Interviewer: The target is a SnoaL-like domain protein from Jannaschia, with this sequence: MTDTDTNTAAAALRAEVAAWMGALDGGDLEGVLACCHDDIVLANAGSPTDRGLGTMRECYAPRIADFDIRSGWDEETLVVHGGTGVVVGRYAVSMTPKDGGEIREIAGRVALTCVRGADGRWRMLADVDNT

The starting binder is this nanobody: QVQLVESGGGLVQPGGSLRLSCAASRSITFFDVMGWYRQAPGKERESVASHYVRDSTKYADSVKGRFTISRDNAKNTVYLQMNSLKPEDTAVYYCTTRKILDEDESWGQGTQVTVSS

Backbone model:
């Protein structure tokens, strides 16, 4: 394993995670979905395990439509092995209703499993969190 | 346990400005909600401003457009910039903190702001 190849892949993976959060903060639903593999798995605390971009759209579209979202991210570890990457970190989200009301707070620790596609781009294949 | 120390209060004329500071004894991160409350004589304490993740903020209606909450992570300090001060802003101002999703707040000892002509 060469340092240069691993460092470049890791930097690209870190940039994709940042792009995902940036799309969310910008209310860019299509940008959020573009960071996801078609077969993405969601296993979020308190929710049943679910799959696919349709599930991602159903989950995020109402949030983006009804809230101004701000997120924070503290990366704990990032591992790249071939075409597979794992990023573990802590997150905090404030969701401010656009029509007024109480800010909703979300926080937790997430493990993201990402894969590199034929186009060379990293996409999230699994999003598993706890609180 | 976190210690919060407010400073910057004082006497100011109506229309004036003050900047309150609150120094925290530990690192303040995205996981900390910082706030300012005030209590005027004979009144209940009221929330003035809250600072959530990044630039997510909430203000009491009576101070919107006049007060700004901000933080400096490098200094573990939160600020309240108070402009266009009115006599009804006279109160003891308290800095508060809690973890995101937590309701157990820590409080500073307060700093007096007096607005009078």

How does it sit?

Designer: Everything said here about structure and binding is computed, not measured. Numbering is sequential along each chain, with no antibody scheme.

The binder's loops lie mainly across the target's strands. In CDR1, Phe30 covers target Gly72, and Phe31 rests against target Arg90, Tyr91 and Ala92. In CDR2, Tyr52 meets target Ile103 and Glu105, while Val53 and Arg54 hydrogen-bond to target Ser94 and Ser71, respectively. Asp55 forms a salt bridge with target Arg70, and Lys58 with target Glu102. From CDR3, Arg98, Ile100 and Leu101 gather around target Glu105.

Interviewer: What do D55G and S56T do in CDR2?

Designer: The variant scores far below the starting design. Asp55 paired with target Arg70, while Ser56 only grazed the target. Glycine removes the charge and loosens the backbone, which may be the trouble, but there is no reliable pose to inspect and the edits can't be separated.

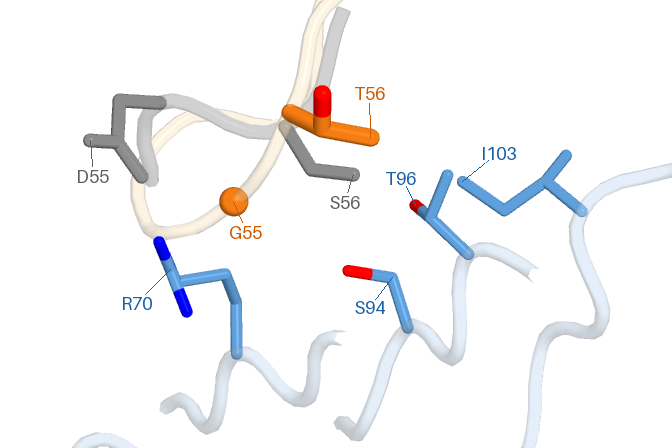
D55G and S56T near target Arg70, Ser94, Thr96 and Ile103, with old side chains gray, new ones orange and target residues blue. Only one of the repeated predictions is pictured each time, with dashes for its possible hydrogen bonds; the description keeps to bonds found in a majority of the models.

Interviewer: And V33K, in CDR1?

Designer: It is a much poorer predicted binder. Val33 only brushed target Glu105. Lysine might seem a natural partner for that acid, but no dependable complex emerges. Perhaps its long side chain lacks room.

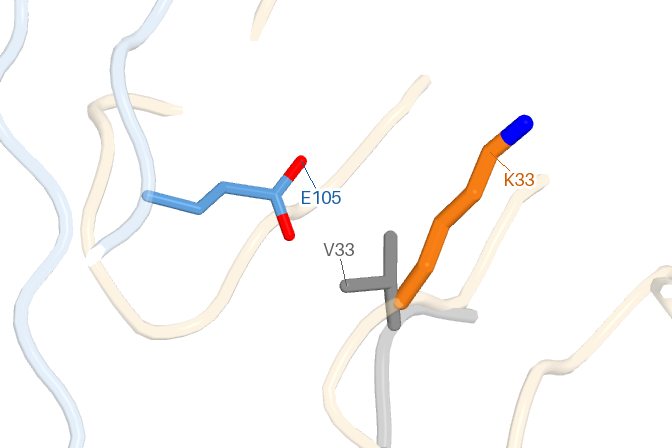
V33K beside target Glu105, laid onto the earlier design's pose.

Interviewer: What about D55G with the CDR3 edit D104E?

Designer: That also scores far below the start, with no convincing placement. Binder Asp104 had no stable contact, so suspicion falls again on losing the bridge to target Arg70, though that edit isn't isolated.

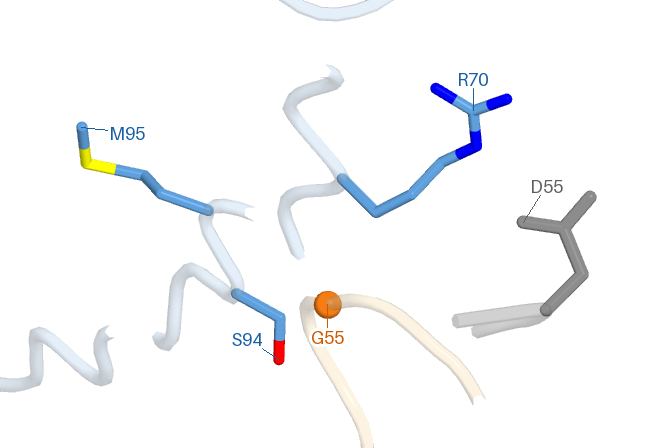
D55G near target Arg70, Ser94 and Met95, laid onto the earlier design's pose.

Interviewer: How does L101F fare in CDR3?

Designer: Far below the start. Leu101 lay against target Glu105 and Ala107, its backbone hydrogen-bonded to Glu105. The variant has no settled pose; a rigid ring may be too bulky for that close approach.

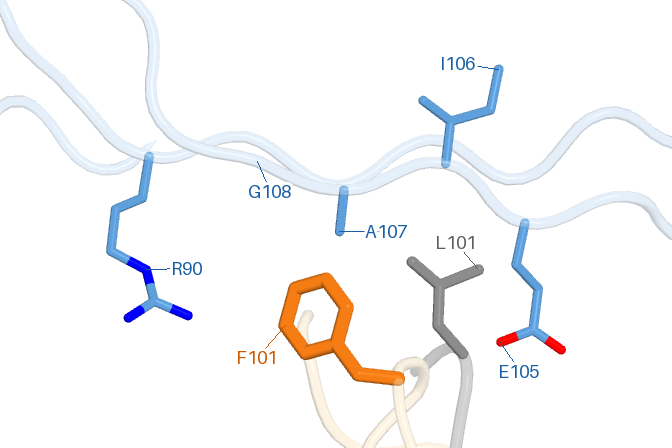
L101F near target Arg90, Glu105 and Ala107, laid onto the earlier design's pose.

Interviewer: And R54F in CDR2 with I100V in CDR3?

Designer: Together they make a much poorer predicted binder, whose placement is uncertain. Arg54 donated a hydrogen bond to the backbone of target Ser71, which a phenylalanine side chain cannot do. Ile100 leaned on target Glu105, and valine has less reach. Either could matter.

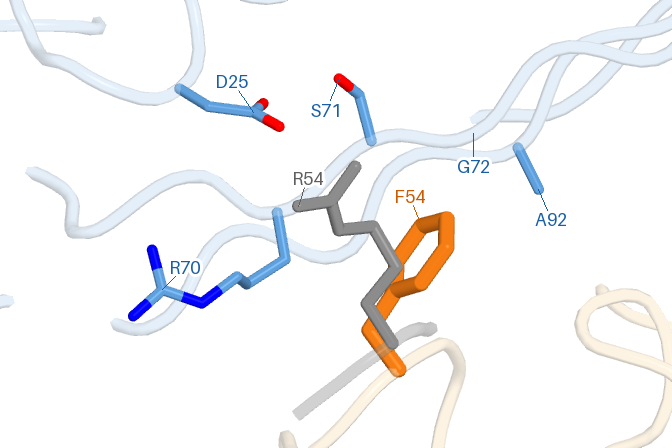
R54F near target Asp25, Arg70 and Ser71.

Interviewer: What happens with F31V and L101V?

Designer: The variant scores far below the start. Phe31 covered target Arg90 through Ala92, and Leu101 reached target Ala107. Short, branched valines probably fill both places less well, though no trustworthy pose shows it.

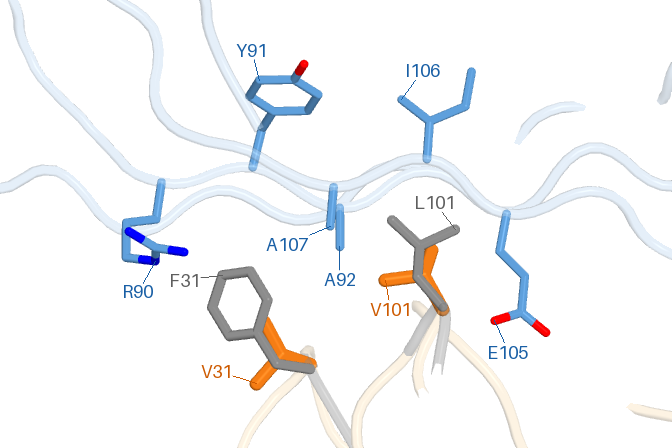
F31V and L101V near target Arg90, Tyr91, Ala92, Glu105 and Ala107.

Interviewer: And F31V with D55T?

Designer: Again a much poorer predicted binder, without a clear pose. It gives up both the ring against target Arg90 and the charge facing target Arg70, so the cause is ambiguous. The start remains the best design so far.

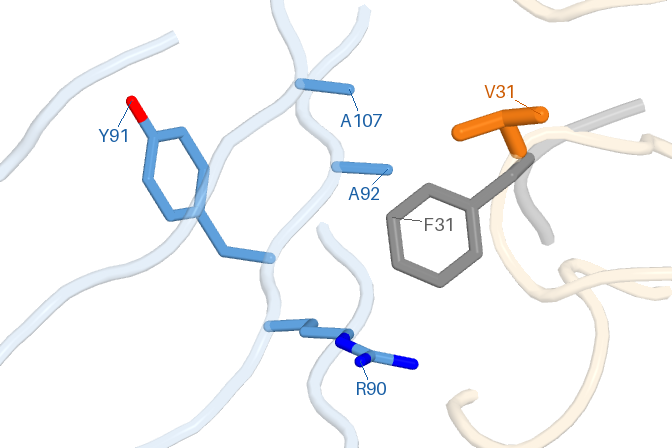
F31V near target Arg90, Tyr91, Ala92 and Ala107.

Interviewer: What about F31W with S56A?

Designer: This scores above the start, and both edits carry forward. Trp31 keeps the contacts with target Arg90, Tyr91 and Ala92 and adds a hydrogen bond to target Asp74, as its ring NH allows. Ala56 nestles against target Arg70, which serine only skimmed. Either or both could explain the gain.

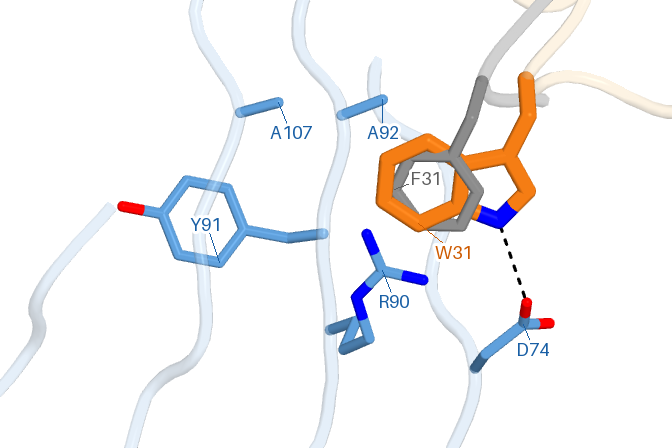
F31W near target Asp74, Arg90, Tyr91 and Ala92.

Interviewer: From there, what do T57I in CDR2 and L101H do?

Designer: The variant scores far below the best design so far. Binder residue 57 hardly meets target Ile103 either way. His101 keeps the backbone bond to target Glu105 but loses Ala107. Elsewhere, Val53 stops resting against target Ser94, and Asp55 loses its bridge to target Arg70, suggesting a wider shift.

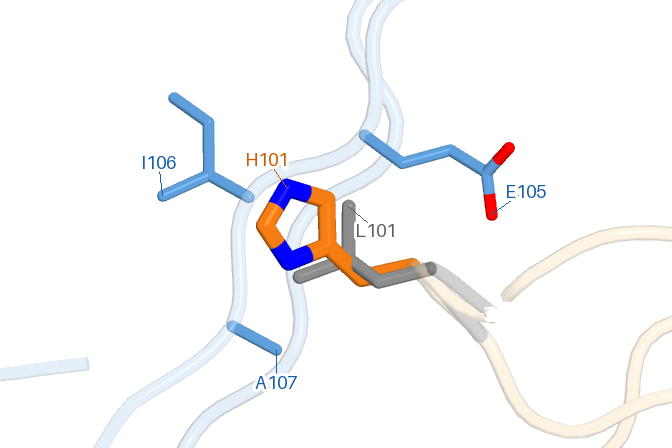
L101H near target Glu105, Ile106 and Ala107.

Interviewer: And R54K with T57A?

Designer: That gives a better predicted binder, and both edits are kept. In the preceding best design, Arg54 formed a salt bridge with target Asp25 and lay along target Arg70. Lys54 does both and recovers the starting design's hydrogen bond to the backbone of target Ser71. Ala57, like threonine, only grazes target Ile103. The contacts point to lysine, but no variant isolates it.

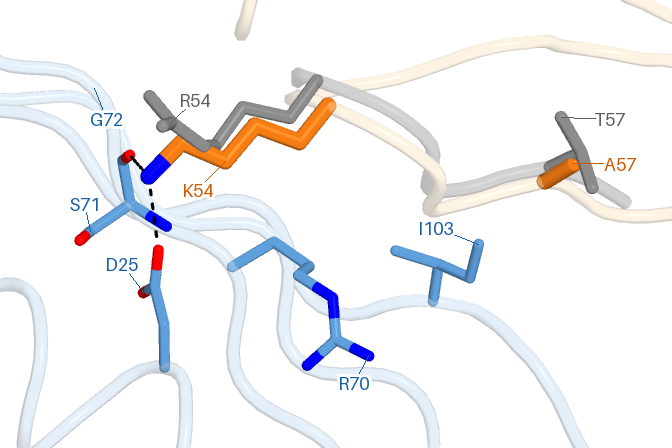
R54K and T57A near target Asp25, Arg70, Ser71 and Ile103.

Interviewer: How about W31F with K54N?

Designer: The pair scores far below the best design so far. Phe31 covers the same patch but loses the bond to target Asp74. Asn54 hydrogen-bonds to target Asp25 and Arg70, giving up the salt bridge and the bond to target Ser71. Neighbouring contacts rearrange too, with Val53 losing its bond to target Ser94. The new contacts apparently don't compensate.

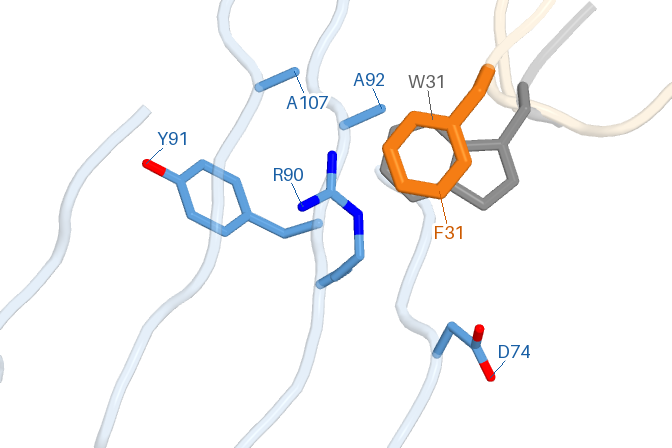
W31F near target Asp74, Arg90, Tyr91 and Ala92.

Interviewer: What comes of D55A and I100R?

Designer: A much poorer predicted binder, with no reliable placement. Alanine cannot replace the bridge from Asp55 to target Arg70. Ile100 sat against target Ala92 and Glu105, where arginine may be too large or polar, despite the nearby acid.

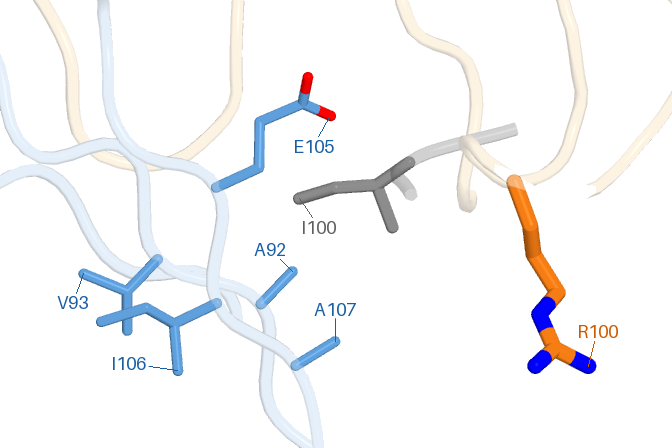
I100R near target Ala92, Glu105 and Ala107, laid onto the earlier design's pose.

Interviewer: And Y52F alone, in CDR2?

Designer: It scores below the best design so far. Phe52 meets target Ile103 and Glu105 just as tyrosine did. The hydroxyl seems to help, but the contacts don't show how.

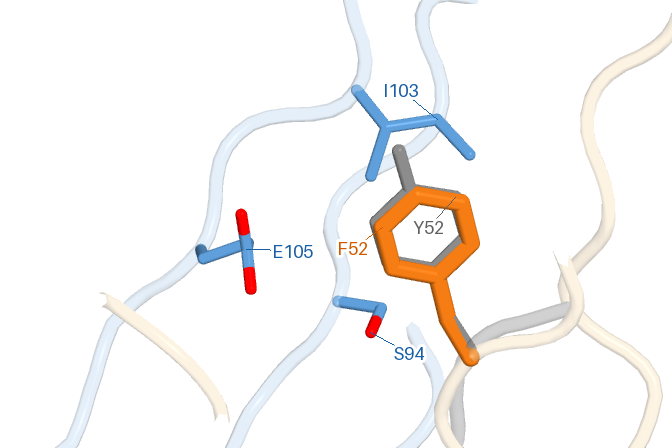
Y52F near target Ser94, Ile103 and Glu105.

Interviewer: What about Y52K?

Designer: Lysine there scores far below tyrosine and leaves the pose unresolved. The aromatic surface against target Ile103 and Glu105 probably matters more than a possible charge pair.

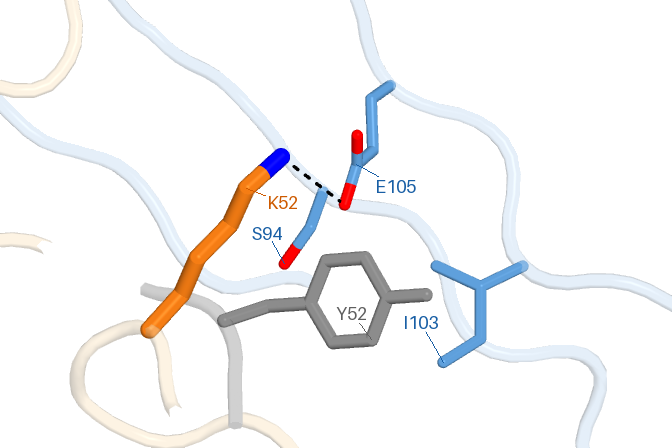
Y52K near target Ser94, Ile103 and Glu105.

Interviewer: How does I100L do?

Designer: It makes a much poorer predicted binder. Leu100 still touches target Ala92 and Glu105, and Trp31 even gains contact with target Ala107. The contacts don't explain the drop; isoleucine's branching near the backbone may help shape the loop.

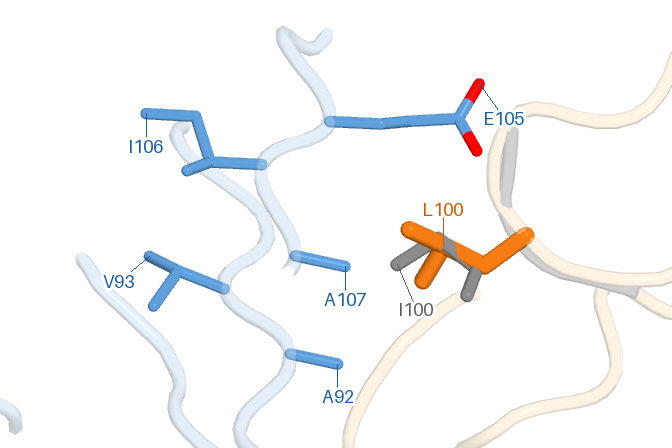
I100L near target Ala92, Glu105 and Ala107.

Interviewer: And Y52F with R98A in CDR3?

Designer: This variant scores far below the best design so far and has no credible pose. Alanine removes the salt bridge from Arg98 to target Glu105. Since Y52F alone cost less, that loss probably adds to the damage.

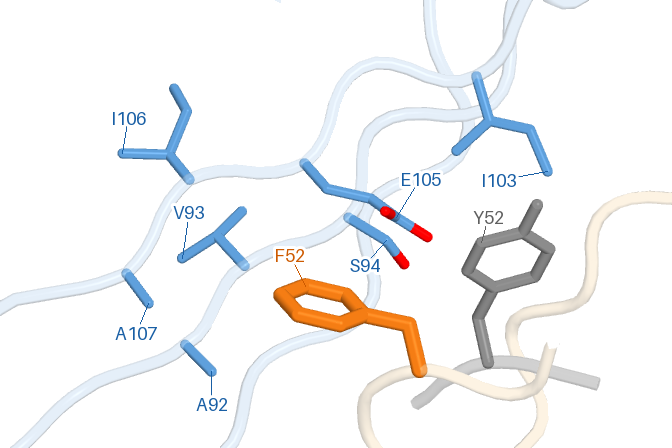
Y52F near target Ala92, Ser94, Ile103 and Glu105.

Interviewer: What does V53I do in CDR2?

Designer: It scores above the best design so far and is kept. Val53 touched target Arg70, Ser71, Ala92 and Ser94. Ile53 retains those and reaches target Val93, although the backbone hydrogen bond to Ser94 disappears. Fuller packing plausibly outweighs that loss.

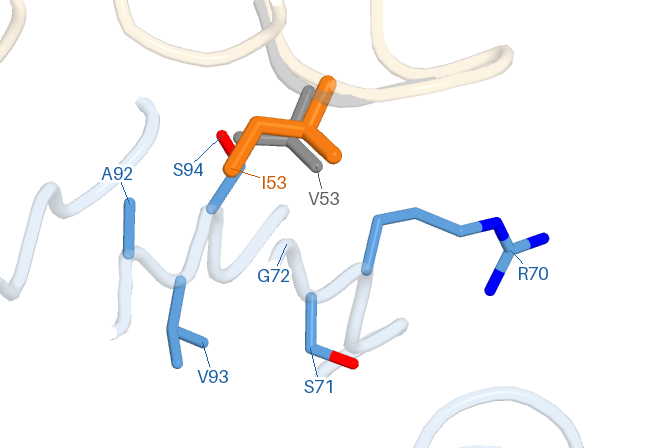
V53I near target Arg70, Ser71, Ala92, Val93 and Ser94.

Interviewer: Which design is best overall?

Designer: The one carrying F31W, V53I, R54K, S56A and T57A. It scores far above the start, and its interface is confidently predicted. Its sequence is: QVQLVESGGGLVQPGGSLRLSCAASRSITFWDVMGWYRQAPGKERESVASHYIKDAAKYADSVKGRFTISRDNAKNTVYLQMNSLKPEDTAVYYCTTRKILDEDESWGQGTQVTVSS

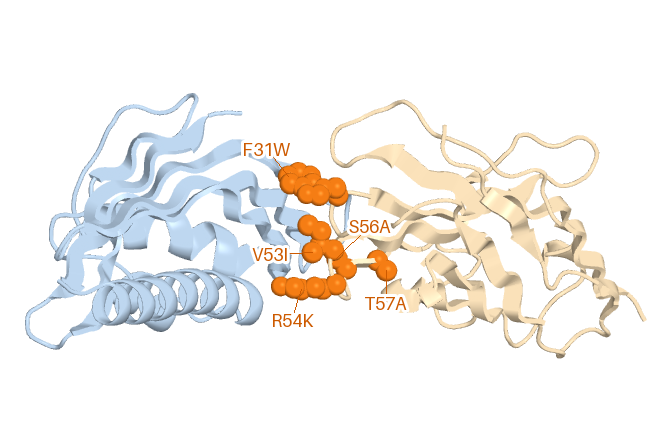
The final complex, with the target pale blue, the binder pale orange and side chains that differ from the start as orange spheres.

Interviewer: What does this target want from a binder?

Designer: The predictions favor closely fitted aromatic and aliphatic side chains across its strands. On the binder, that means Phe30 over target Gly72 through Asp74, Trp31 covering target Arg90 through Ala92 while bonding to Asp74, Tyr52 against target Ile103, and Ile53 spanning two strands. Ile100 and Leu101 sit around target Glu105.

They also favor complementary charges: binder Lys54 for target Asp25, Asp55 for target Arg70, and Arg98 for target Glu105, with a small Ala56 beside target Arg70. The evidence for these and Trp31 comes from paired edits, and Phe30 was never varied.

The predictions argue against removing those charges, shrinking binder residue 31, or putting lysine at 33 or 52 merely because an acid is near. Shape appears especially important at binder positions 100 and 101, where even hydrophobic replacements give much poorer predicted binders.